Researcher: The target is a MerR family transcriptional regulator from Actinomycetes, possibly just one domain of it: MRIGELARRAGVSTRALRYYEEQGLLHPQRTVHGHRDYPESAVSRVALIRQLYAAGLTSRLIFAVLPAIDARHLEPALLRRLLDERAGIHLKLAELQEKGRRLDMLIERATQPSAEPCPALLDSAPHGPSPTRRRGGRHSASDNTSG

The starting design is a 71-residue minibinder: GESFKEKMIRQAEEDLREIEEIARRSGSEIAAEAAELARELLEEMRSSDEEEASTLLFIIELILDAVRQMQ

Backbone model:
Amino acid sequence: MRIGELARRAGVSTRALRYYEEQGLLHPQRTVHGHRDYPESAVSRVALIRQLYAAGLTSRLIFAVLPAIDARHLEPALLRRLLDERAGIHLKLAELQEKGRRLDMLIERATQPSAEPCPALLDSAPHGPSPTRRRGGRHSASDNTSG
Amino acid sequence: GESFKEKMIRQAEEDLREIEEIARRSGSEIAAEAAELARELLEEMRSSDEEEASTLLFIIELILDAVRQMQ
């Protein structure tokens, strides 16, 4: 079948199919005229790729898993590689989350009236600070009308 | 009556327990990490439709098969 028919049957765009090919996840055959030609099994393959992306798998992980799905067998060495890659991704996510938390704490300290300046902030902002609008907290205390 | 998705989740729970048991008995770090991955896939199954859940179960079963062969 042609790329347009595959896209319709699998519920994806032709752009998605080209991307899957670029990532090595989809391997069309070529006609004698050079057009992409897909077997009937490509419909289920594309649906599988879509589901793996929807589950949050990266292209690298999907690339390594698809041959195992086809063979109905995942080699232990491949599993080790996948787990190592995944562990590295999780470490990076944890590092980024921690940096985000540190930044949040610095922002909170910098916006408190009694907070002392952080030396790192003073070193990193040598001129023209963009003023951060402060929200006065006094209005919450004055909202009570005495009767 | 148990739905197809409920049956698949129960199967994934059994598969996960087996991976965890292999990890305990062998002391394998790879089997322990595989159990963590399988657990995350199982949690994704709970919020997935049946088609997505079927795909995730299949991956969990591939992981279990690989872990069995590492023993």

How does it sit?

Modeller: Every structure and outcome here is computed, with no lab measurement. On the binder's second helix, I30, E33 and L37 lie along target R80, L83 and R86, and E40 forms a salt bridge with R86. Its third helix runs from target L48 and Q51, past I69, to L74, P76 and L79.

Researcher: Might the Q69L variant be expected to bind more poorly?

Modeller: Yes, far more poorly. Binder Q69 rests on target P76, and with leucine the binder has no reliable placement. This position may need a polar tip.

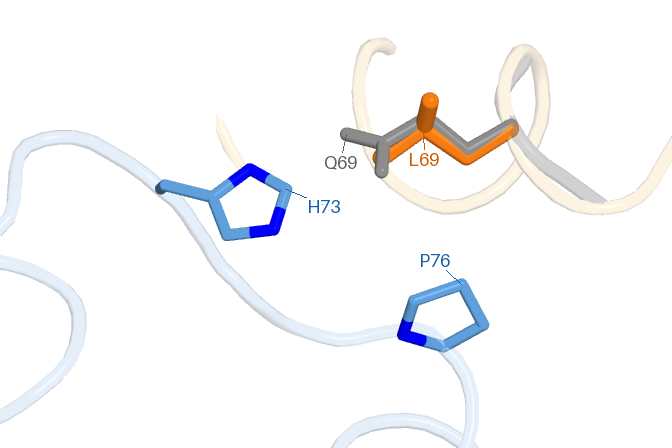
Q69L overlaid on the earlier pose near target H73 and P76, with the old side chain gray, the new orange and the target blue. Throughout, dashed lines are the polar contacts of just the one model drawn; some don't hold up in repeat predictions, and the text doesn't count them.

Researcher: Suppose someone swaps in I30L. Is that a predicted upgrade?

Modeller: Yes, and it is kept. Isoleucine touches target R80, while leucine, branching farther from the backbone, also reaches greasy L79. Binder E33 gains a salt bridge to target R80, and binder T55 and D65 gain hydrogen bonds, though some packing near target L48 and Q51 goes.

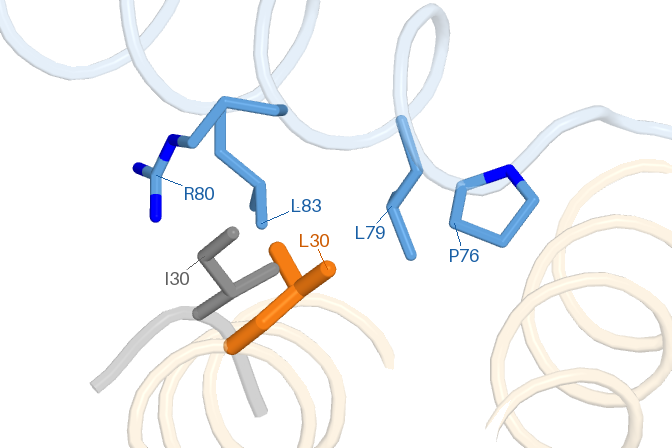
I30L beside target L79, R80 and L83.

Researcher: True or false: relative to the running best, Q69A should favor binding.

Modeller: False; it should disfavor binding. Binder Q69 now lies against target H73 and P76 and hydrogen-bonds to the L74 backbone, whereas alanine only grazes P76. Neither alanine nor leucine can make that bond, which may explain both setbacks.

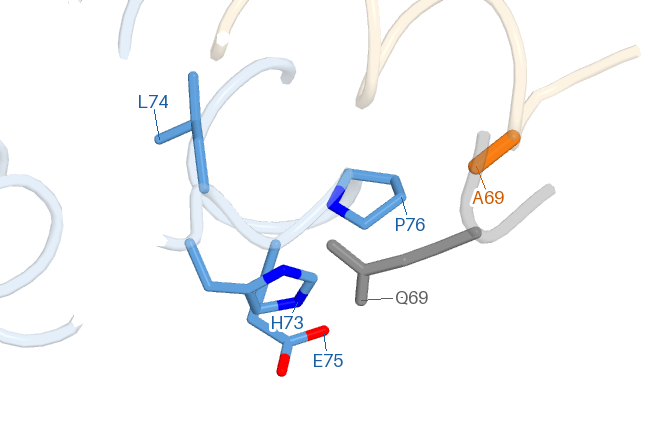
Q69A beside target H73, L74 and P76.

Researcher: Is the E51I and T55N variant a poorer predicted binder than the running best?

Modeller: No, a better one, and both edits stay. Binder N55 keeps threonine's hydrogen bond to target Q51 and adds contact with L48. Binder I51 brushes target Q51, where glutamate had no steady partner. The credit cannot be divided.

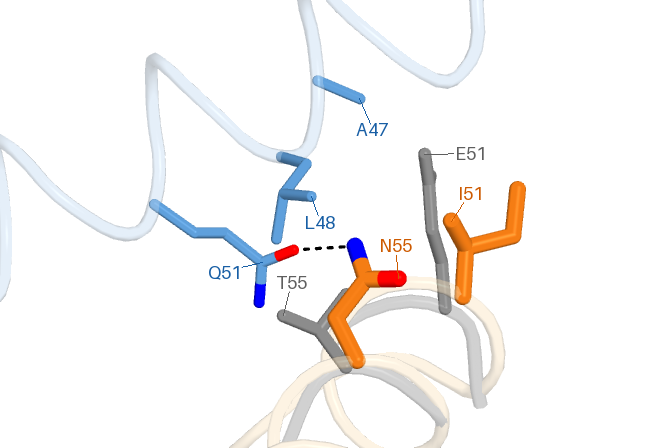
T55N and E51I near target L48 and Q51.

Researcher: Would L30I with N55T hurt the modelled grip?

Modeller: Yes, badly. Binder residue 30 loses target L79 and L83, residue 55 loses target Q51, and binder D65 loses its hydrogen bonds. Both replacements branch close to the backbone, which may limit their reach.

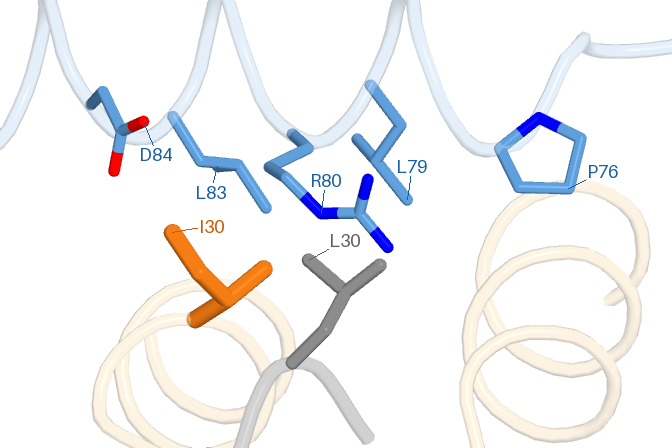
L30I beside target L79, R80 and L83.

Researcher: Might A34R be expected to bind more poorly?

Modeller: Yes, much more poorly. Binder A34 sits just within reach of target L79 and L83, and arginine leaves the docking uncertain. A long, charged side chain probably cannot fit against those leucines.

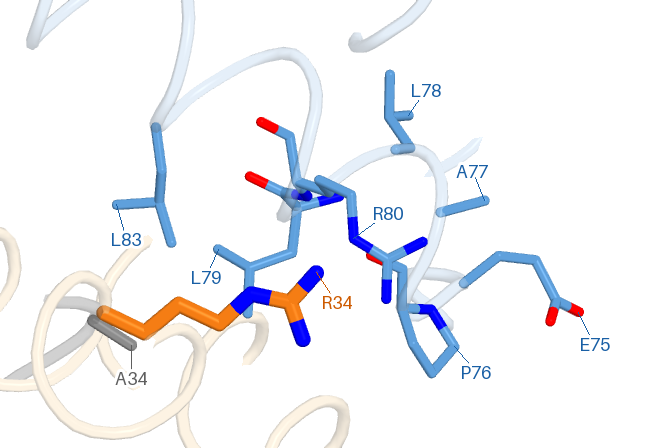
A34R overlaid on the earlier pose near target L79 and L83.

Researcher: Suppose we take M70Q. An upgrade in the predictions?

Modeller: No, more of a wash, so methionine stays. Both side chains lean on target P76, suggesting that this contact tolerates a polar end.

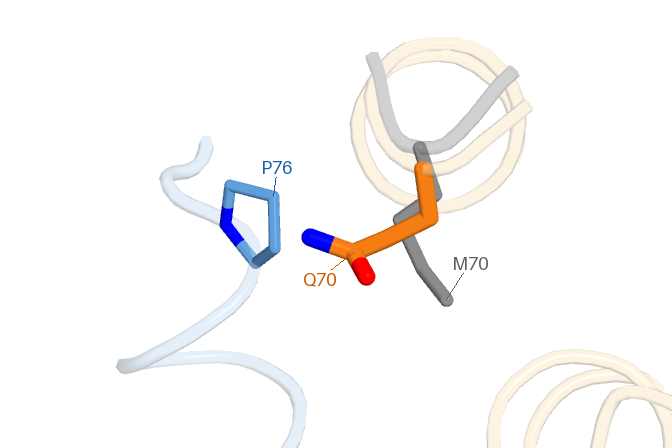
M70Q beside target P76.

Researcher: True or false: E52K, D65T and A66L together should favor binding.

Modeller: False; they should strongly disfavor it, and no dependable pose emerges. Binder E52 pairs with target R50, D65 hydrogen-bonds to target H73 and the L74 backbone, and A66 nestles against target L74 and L79. Charge reversal, lost bonds or crowding could each be responsible.

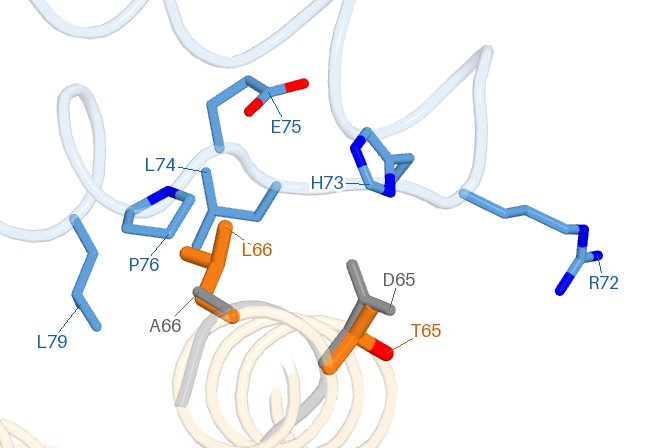
A66L and D65T overlaid on the earlier pose near target H73, L74 and L79.

Researcher: Is L62Q a poorer predicted binder than the running best?

Modeller: Yes, far poorer. Binder L62 is surrounded by target I69, R72, H73 and L74, and with glutamine the complex becomes uncertain. Burying an amide there is presumably costly.

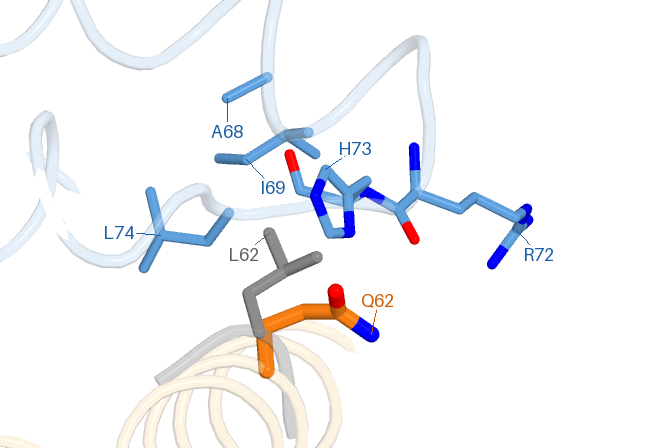
L62Q among target I69, R72, H73 and L74.

Researcher: Would E33Q with E40L hurt the expected grip?

Modeller: Yes, severely. Binder residue 33 still touches target L83, but leucine at 40 forfeits the salt bridge to target R86. Binder L37 shifts from target L83 and R86 to L57, suggesting that the helix slips without these acids.

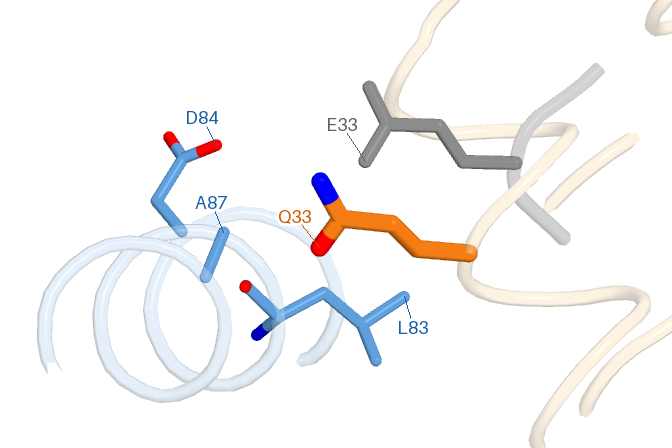
E33Q near target L83, D84 and A87.

Researcher: Might F58I be expected to bind more poorly?

Modeller: No; it should bind better, and it carries forward. Isoleucine meets target I69 and R72 just as phenylalanine does, so the contacts don't explain the gain.

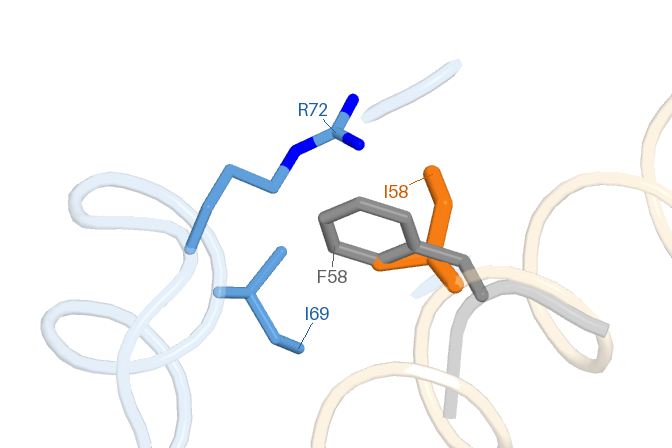
F58I beside target I69 and R72.

Researcher: Suppose M70Q goes into this running best. A predicted upgrade?

Modeller: No, a wash again, and it is left out. Either residue rests on target P76.

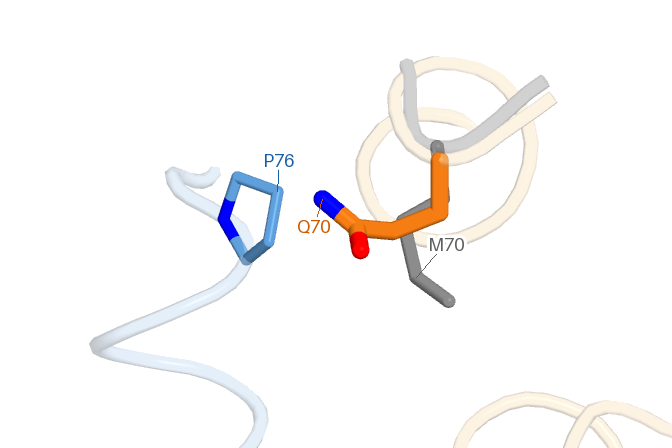
M70Q next to target P76.

Researcher: True or false: E33D with E40Q should favor binding.

Modeller: False; poorer binding is expected. The shorter D33 keeps target L83 but loses the salt bridge to R80. Neutral Q40 holds target R86 by only a hydrogen bond and lets go of H90. Both length and charge may matter for pairing with these arginines.

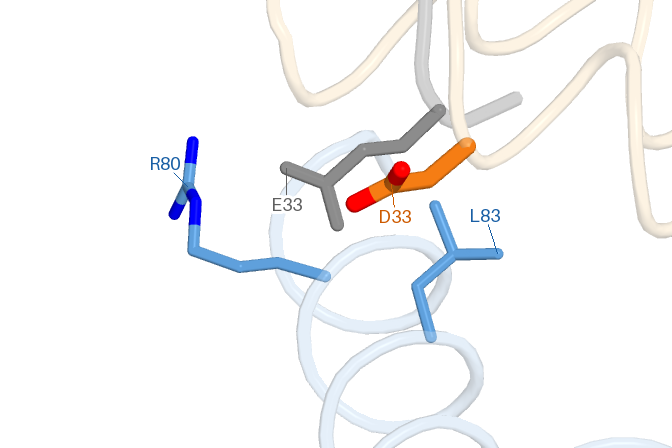
E33D beside target R80 and L83.

Researcher: Is the L56Q, L62W and A66F variant a poorer predicted binder?

Modeller: Yes, by a wide margin. Binder residue 56 only skims target Q51 either way. Binder W62 reaches farther, to target V65, L78 and L82, and F66 adds target P76. Yet binder L30 loses target R80 and L83, so the large rings may pry the rest of the interface apart.

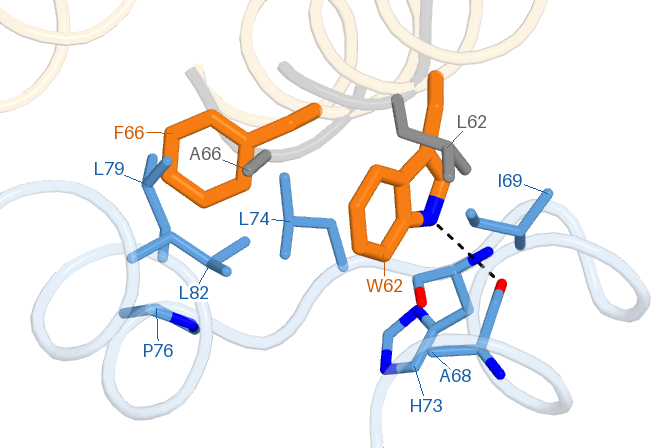
L62W and A66F among target I69, L74, P76, L79 and L82.

Researcher: Would I59F, I63T and Q69L hurt the modelled grip?

Modeller: Yes, greatly, leaving no trustworthy arrangement. In the running best, binder I59 grazes target L48 and L52, I63 contacts target L79, and Q69 bonds to the target's L74 backbone. Q69L alone was damaging in the first step, so the other two cannot be judged.

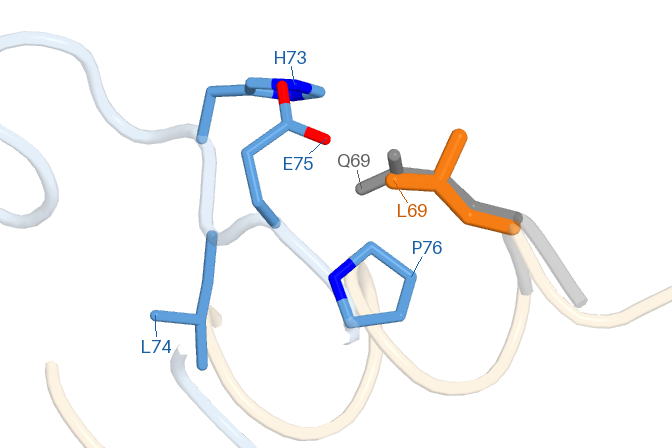
Q69L overlaid on the earlier pose near target H73, L74 and P76.

Researcher: Might A32I, D49N and I59L together be expected to bind more poorly?

Modeller: No; they should bind better, and all are kept. Binder residues 32 and 49 have no lasting target contact before or after. Binder L59 trades glancing contacts with target L48 and L52 for packing against I69, though binder I63 loses target L79. That hydrophobic pairing may help, but no edit is isolated.

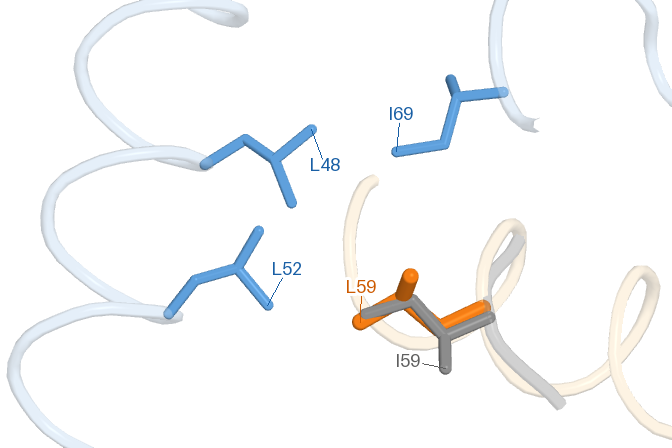
I59L near target L48, L52 and I69.

Researcher: Suppose someone swaps in L37Q, I51N and N55L. A predicted upgrade?

Modeller: No, a steep downgrade. Binder Q37 keeps leucine's partners and adds a hydrogen bond to target R86, but binder L30 and E33 lose target L83. Binder residue 51 leaves target S44, and L55 cannot make asparagine's bonds to target Q51 and the S44 backbone. Any of these losses could matter.

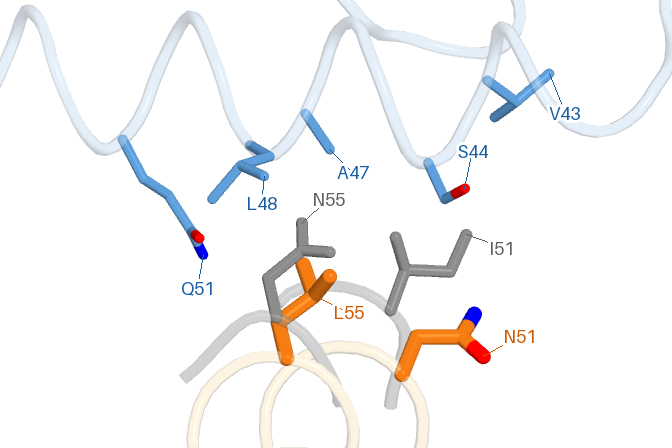
N55L and I51N near target S44, L48 and Q51.

Researcher: Which design comes out best?

Modeller: The one carrying I30L, A32I, D49N, E51I, T55N, F58I and I59L, with a confidently modelled interface and far better predicted binding than the start: GESFKEKMIRQAEEDLREIEEIARRSGSELAIEAAELARELLEEMRSSNEIEASNLLILIELILDAVRQMQ

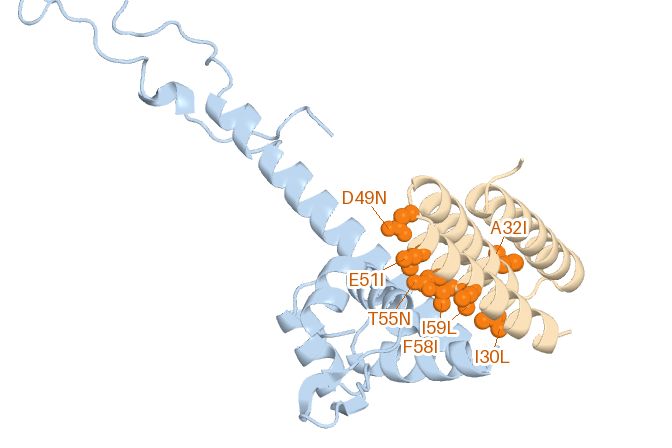
The final complex, with the target pale blue, the binder pale orange and changed side chains as orange spheres.

Researcher: What does this target want from a binder?

Modeller: The predictions favor medium-sized aliphatic side chains: binder L62 among target I69 and L74, L30 against target L79 and L83, and isoleucine over phenylalanine at 58. Binder L37, I51 and L59 suit this pattern, though none is tested alone.

Around that core they favor polar partners: binder Q69 and D65 for the target's L74 backbone, N55 for target S44 and Q51, and E33, E40 and E52 for target R80, R86 and R50. Apart from Q69, that evidence comes from combined edits. Binder position 70 accepts methionine or glutamine.

The predictions argue against arginine at binder position 34, glutamine at 62, and leucine or alanine at 69. Less directly, they warn against bulk at 62 and 66 and against removing the acids that face the target's arginines.